The target is a DNA-binding MarR family transcriptional regulator from Chelatococcaceae.

Target sequence: MSTDGVTDGVADGDEPKLNLQSYLPYRMAVLSEVVAQGLARQHLNRFHIAIPEWRVLATLGAFSPLTAKAIGQHSRMHKTKVSRAVTALEARSLLRSEVSPHDRREINLWLSEEGQELYRQIVPLAHAYQAEIVAGIDPQDLETMTRTMEIIFQRADA

Starting minibinder sequence: SENYREVIDAVYYLKEEFKKIKKLSRFEKKLLLIHATQVFNYLKDHGIDDKMIKFLEKLMKELKKEL

Predicted complex (target, then binder):
């Protein structure tokens, strides 16, 4: 149903628009997704590991123990994505857990022996993927990009 | 004993990171604080090693000061 026929002279078409092609926050979100999907296609899918599951596994591989809450804070993942990823990894016996003796809602998480082995297999593939996507880029440009990302992080996190 | 060993490994990792704390980015410091807090809570919950707990308190205090 159209409501625009009577008010054609209204300046509704003057509303400001966001040019997503040049809007940095949108560009960064798209880049992050494209990069993550590339890793999944090339390496993660054959291990039957989804991107959120890899993020949890990698976070625990580097920083154990953590609770699901701490993983979400660390990786900036929504708590429902963390919960689903943890459940999927637990179903495959890739995590170990220990309930906090002082708060039964606090569950400490670790990679199991199997989880550590899987992490060990994927880490070199993740490194190779990074090397591939930055191949041929001037090291000085990569350094500048890293420094610029830190500045933006500080401003957005303030 | 496996959990204990991995907690000890985490403390050693955190000690190495503390040596270079002034070189860490804000992003790295935030990640380190989360991890240090979880290791500290684990040690406190299990009554393990006053020296490690005191080290973690010092690290967490220094990280919070810089953030």

All structures and effects on binding here are computed estimates, untested by experiment.

We begin with Arg26→Tyr + Phe27→Arg + Leu31→Pro, in binder helix 2. Arg26 forms a salt bridge with target Asp157, Phe27 rests on target Phe153, and Leu31 meets target His74. This mutant's predicted affinity decreases sharply, and no reliable bound arrangement emerges. Proline probably disrupts the helix, though the other replacements may contribute. The starting design remains the parent sequence, the best so far and the basis for the next mutant.

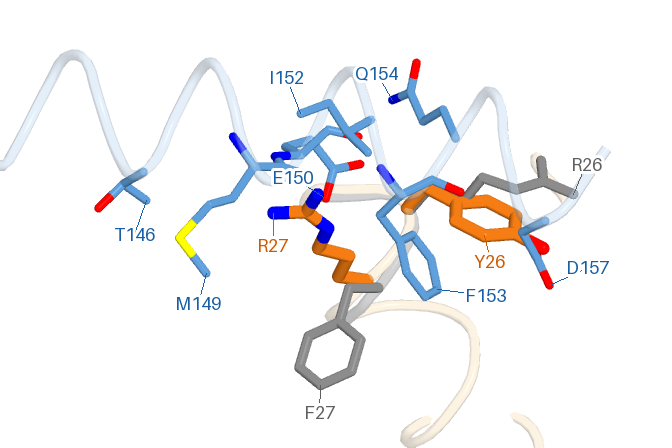
Arg26→Tyr and Phe27→Arg are overlaid on the starting pose near target Phe153 and Asp157, with old side chains gray, new ones orange and target residues blue. These views use one predicted model apiece and draw its polar contacts as dashes; some don't hold up in repeat predictions, and the text doesn't count them.

Next comes Phe27→Met + Asp45→Val. Phe27 contacts target Phe153, while Asp45 hydrogen-bonds to Ser100 and touches Pro101 and His102 in a target loop. Applied to the parent sequence, the pair is predicted to disfavor binding. The binder's placement becomes uncertain; one possible cost is that valine's side chain cannot hydrogen-bond to that loop.

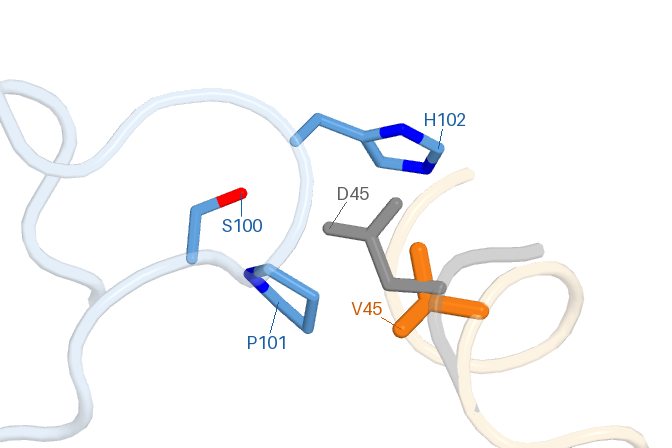
Asp45→Val is shown beside target Ser100, Pro101 and His102.

Consider His35→Tyr + Gln38→Leu. His35 lies against target Phe63 and hydrogen-bonds to the backbone of target Ser64; Gln38 touches target Leu66 and Ala70. With these replacements, modeled binding gets much worse. There is no dependable pose to explain why, although the new side chains may be poorly shaped for this surface.

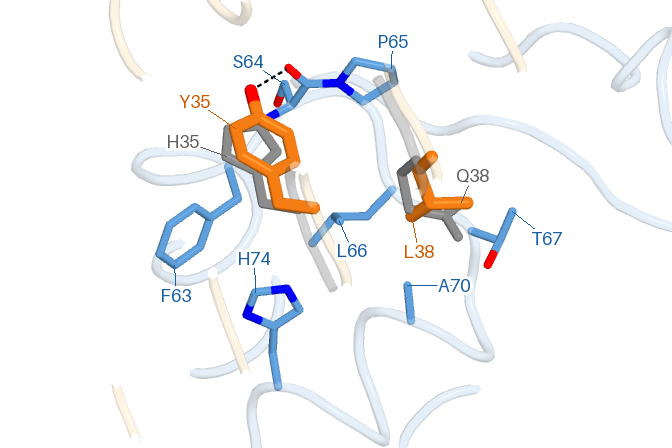
His35→Tyr and Gln38→Leu appear with target Phe63, Ser64, Leu66 and Ala70.

Arg26→Ile + Gln38→Ala changes the arginine bridging to target Asp157 and the glutamine against target Leu66 and Ala70. The mutant is predicted to perform on par with the parent sequence, which we keep. Ile26 retains only target Gln154, and Ala38 only target Leu66, suggesting that neither original side chain is essential.

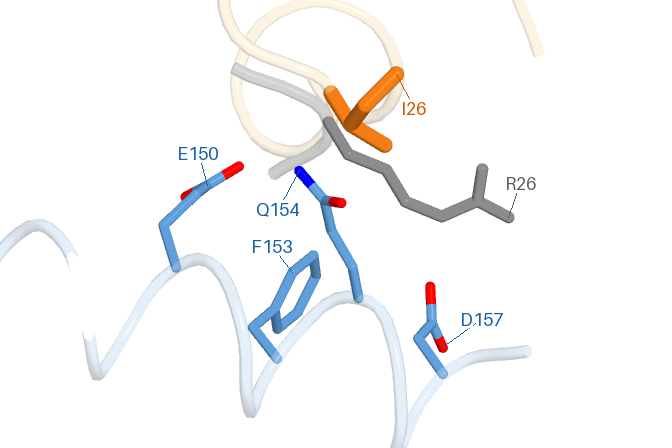
Arg26→Ile is drawn with target Phe153, Gln154 and Asp157.

In Glu2→Arg + Gln38→Val, the first replacement falls in helix 1, where Glu2 forms a salt bridge with target Arg96; Gln38 sits against target Leu66 and Ala70. Computed affinity increases, and this becomes the parent sequence. Val38 contacts target Pro65 and Leu66, and binder His35 gains packing against target Ser64 and Leu66. A compact nonpolar group plausibly suits this loop. Arg2 puts a like charge beside target Arg96, which looks unhelpful, but we cannot separate the two effects.

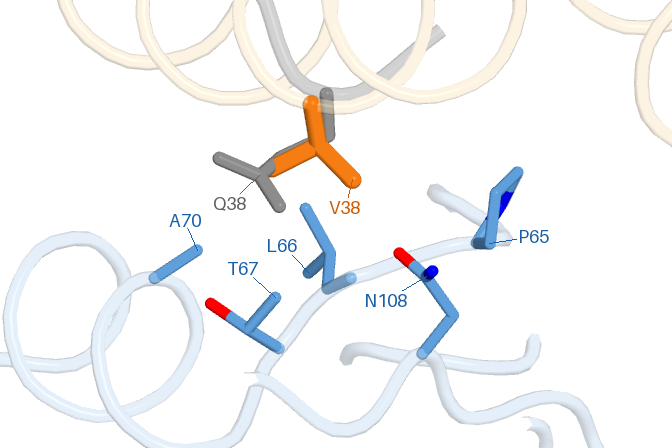
Gln38→Val is shown near target Pro65, Leu66 and Ala70.

Take Asn3→His + Val38→Ala. Asn3 hydrogen-bonds to target Arg96 and Glu98, and Val38 covers target Pro65 and Leu66. In the parent sequence, these replacements are expected to strongly disfavor binding. His3 loses the bond to target Glu98, Ala38 falls short of target Pro65, and binder Tyr42 stops packing against that same glutamate. Both polar and nonpolar losses probably matter.

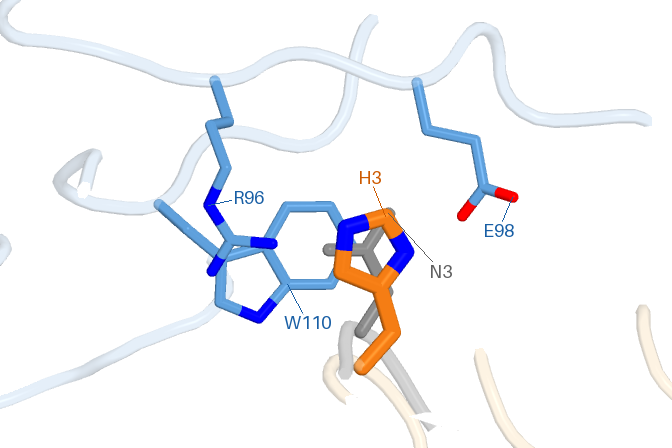
Asn3→His appears beside target Arg96, Glu98 and Trp110.

Phe27→Trp + His46→Arg alters the ring on target Phe153 and the histidine hydrogen-bonded to target Glu98. Here predicted binding gets better, and both replacements are carried forward. Trp27 keeps the same aromatic partner, while Arg46 makes a salt bridge with target Glu98 and leans on target Pro101. The charge pairing is a plausible reason, though the larger ring may also help.

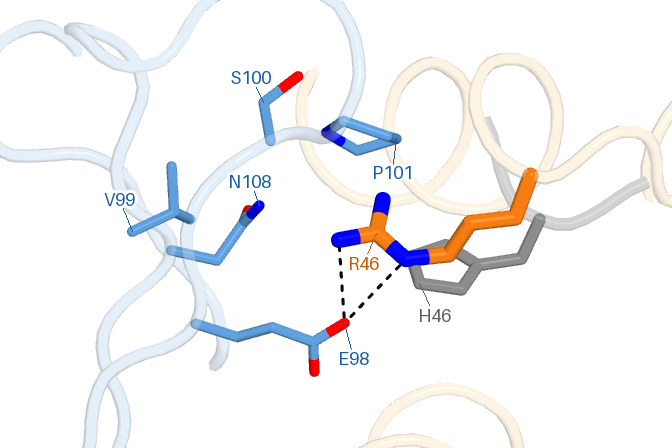
His46→Arg is drawn with target Glu98, Val99 and Pro101.

Now consider Glu6→Gln + Val39→Glu. Glu6 forms a salt bridge with target Arg96 and touches target Trp110; Val39 only grazes target Pro65. The mutant is predicted to perform far worse than the parent sequence, and it cannot be placed with confidence. Glutamine lacks the charge for that bridge, and Glu39 may bring a charge into nonpolar surroundings.

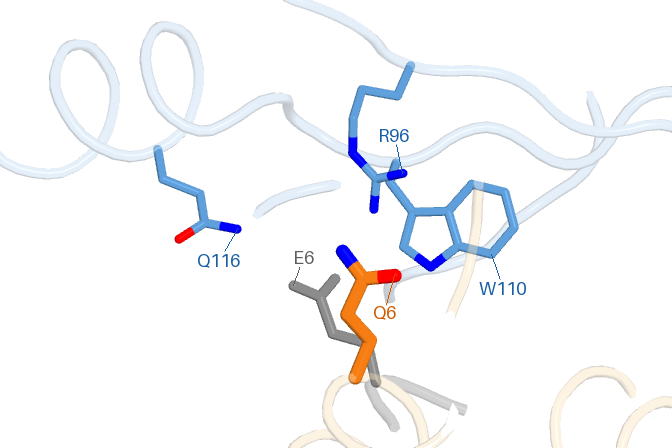
Glu6→Gln is shown with target Arg96, Trp110 and Gln116.

Tyr13→Phe + Trp27→Leu changes rings that rest on target Phe63 and Phe153, respectively. Modeled affinity is about maintained, and the parent sequence stands. Each new residue keeps its partner, and binder Arg26 gains contact with target Phe153. Apparently neither the tyrosine hydroxyl nor the full tryptophan ring is required.

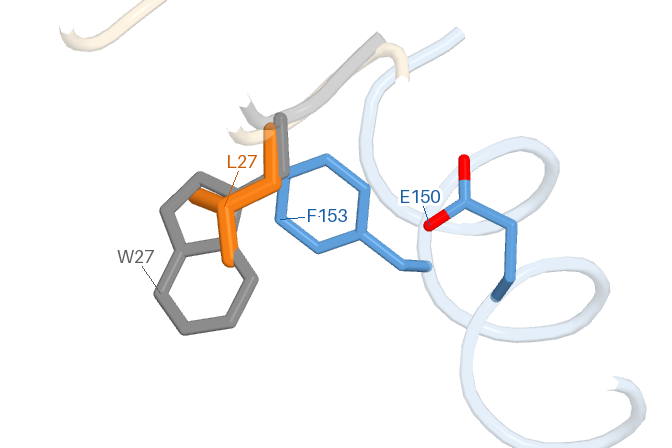
Trp27→Leu appears next to target Glu150 and Phe153.

Next is Trp27→Phe + Tyr42→Ile. Trp27 contacts target Phe153, while Tyr42 hydrogen-bonds to target Glu98 and lies against target Trp110. Applied to the parent sequence, the pair heavily disfavors computed binding. Phe27 keeps its partner, but Ile42 touches target Pro65 and Asn108 instead, and binder Asn3 also loses its bond to target Glu98. Tyr42 therefore seems to support a network that isoleucine, lacking both ring and hydroxyl, cannot sustain.

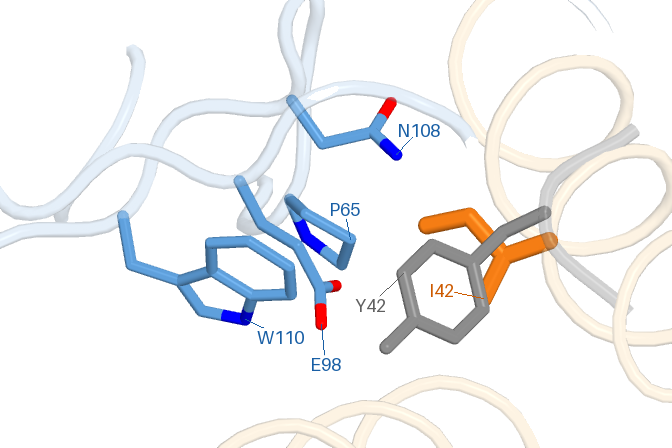
Tyr42→Ile is drawn among target Pro65, Glu98, Asn108 and Trp110.

Glu6→Ile + His35→Trp replaces the glutamate paired with target Arg96 and the histidine against target Phe63, Ser64 and Leu66. For this mutant, predicted binding gets worse. Trp35 preserves the histidine's contacts, including its hydrogen bond, whereas Ile6 touches target Ser64 and Trp110 without a salt bridge. That missing bridge is the likelier cause.

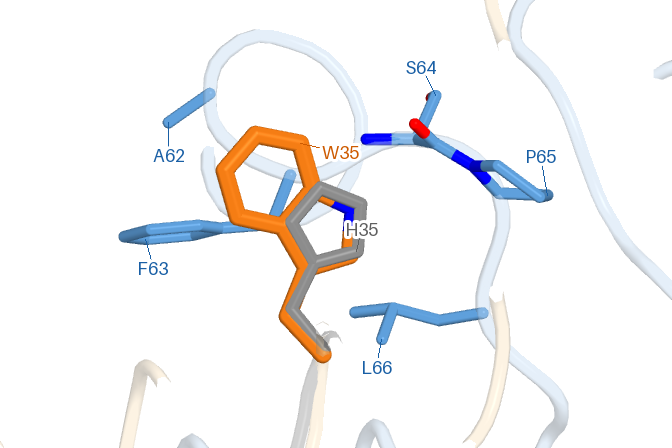
His35→Trp is shown against target Phe63, Ser64 and Leu66.

In Arg2→Met + Tyr13→Leu + Val38→Ala, the original residues touch target Arg96, Phe63 and the Pro65–Leu66 pair, respectively. The mutant is expected to perform worse than the parent sequence. Met2 stays against its partner, but Leu13 has no lasting contact and Ala38 again loses target Pro65. Poorer packing on this loop may outweigh any relief of charge repulsion.

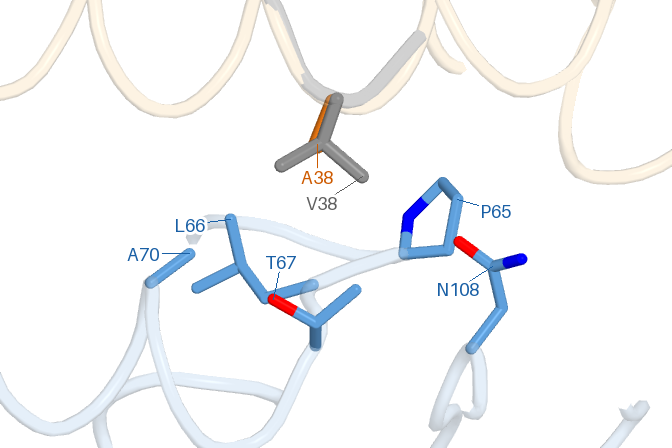
Val38→Ala appears with target Pro65, Leu66 and Ala70.

Take Glu6→His + Leu31→Ala + Asp45→Thr. Glu6 pairs with target Arg96, Leu31 meets target His74, and Asp45 now hydrogen-bonds to target His102. Predicted affinity decreases. His6 offers a hydrogen bond in place of the salt bridge, Ala31 scarcely reaches the target, and Thr45 keeps its packing but loses the hydrogen bond. Any of these could contribute.

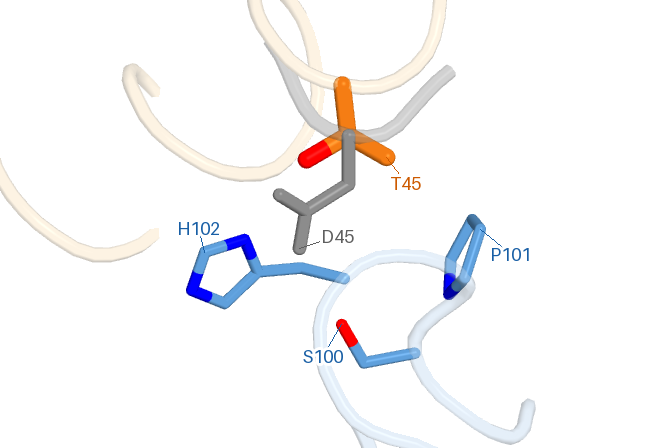
Asp45→Thr is drawn beside target Ser100, Pro101 and His102.

Consider Arg26→Tyr + Asn41→Lys + Ile53→Val. Arg26 touches target Gln154 and has a backbone hydrogen bond with target Glu150; neither Asn41 nor Ile53, in helix 3, engages the target consistently. Together the replacements are predicted to favor binding, giving a new parent sequence. Tyr26 adds packing against target Phe153 and Asp157 and hydrogen-bonds to the latter, while Lys41 forms a salt bridge with target Glu106. Either may explain the gain, as Val53 remains out of regular contact. In hindsight, Tyr26 is an unlikely cause of the first mutant's decline.

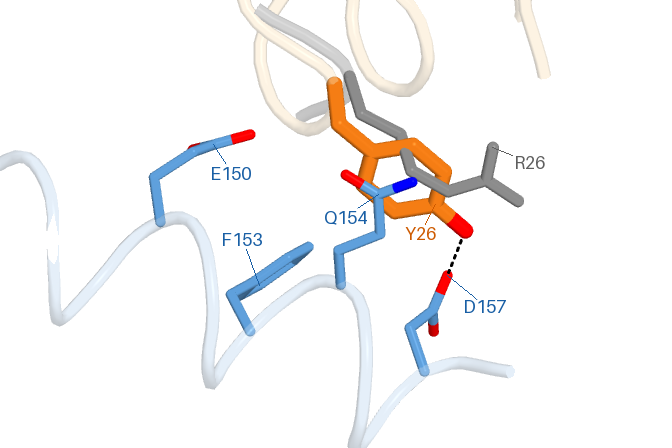
Arg26→Tyr is shown with target Glu150, Phe153, Gln154 and Asp157.

Arg2→Tyr + Val39→Ala changes an arginine that lies by target Arg96 and now bridges to target Glu113, plus a valine that brushes target Pro65. With this pair, computed binding gets worse. Tyr2 keeps the packing but not the bridge, Ala39 loses touch, and binder His35 loses its hydrogen bond to target Ser64. These losses seem to outweigh new contacts from helix 1 to target Phe63 and Trp110.

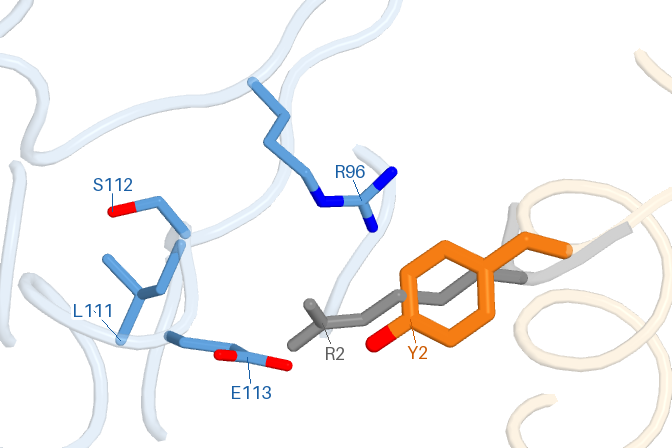
Arg2→Tyr appears near target Arg96 and Glu113.

In Lys22→Asp + Leu31→Gln, Lys22 has no regular target partner, while Leu31 touches target Phe63 and His74. The mutant is predicted to perform about as well as the parent sequence, which is retained. Asp22 stays off the interface and Gln31 keeps the leucine's partners, so reach may matter more than hydrophobicity there.

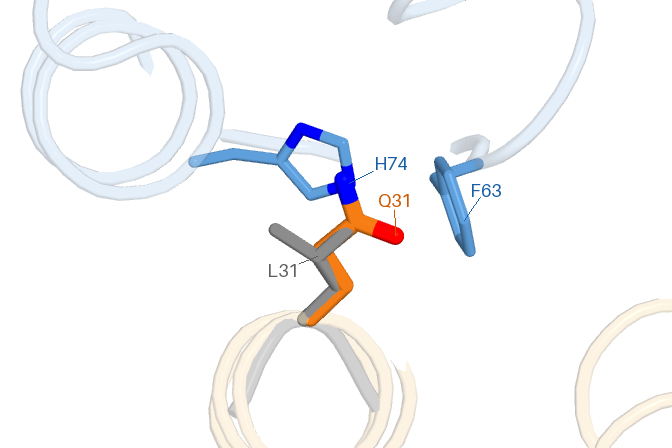
Leu31→Gln is drawn with target Phe63 and His74.

The best design overall carries Glu2→Arg + Arg26→Tyr + Phe27→Trp + Gln38→Val + Asn41→Lys + His46→Arg + Ile53→Val. It has a confidently modeled interface and is predicted to bind far better than the start.

Final sequence: SRNYREVIDAVYYLKEEFKKIKKLSYWEKKLLLIHATVVFKYLKDRGIDDKMVKFLEKLMKELKKEL

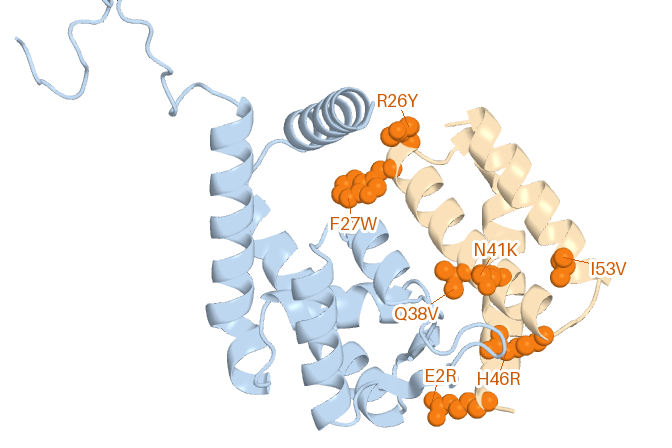
The whole final complex shows the target in pale blue and the binder in pale orange, with side chains that differ from the start as orange spheres.

What does this target want from a binder? Replacements always come in groups here, so individual preferences are inferences. The predictions favor a polar network around target Glu98, supplied by binder Asn3, Tyr42 and Arg46, with the tyrosine ring against target Trp110. They also favor complementary charges: binder Glu6 with target Arg96, binder Lys41 with target Glu106, and perhaps binder Arg2 with target Glu113.

Along binder helix 2, the favored packing uses His35 and a compact Val38 against the target loop from Phe63 to Leu66, and Tyr26 with a large nonpolar residue at 27 against target Phe153. Binder position 31 accepts leucine or glutamine, while aspartate appears preferable at 45.

In the binder, the predictions argue against proline within helix 2, removing the charge at 6, and trading away Asn3 or Tyr42. They also discourage shrinking Val38 to alanine and replacing Val39 with glutamate or alanine.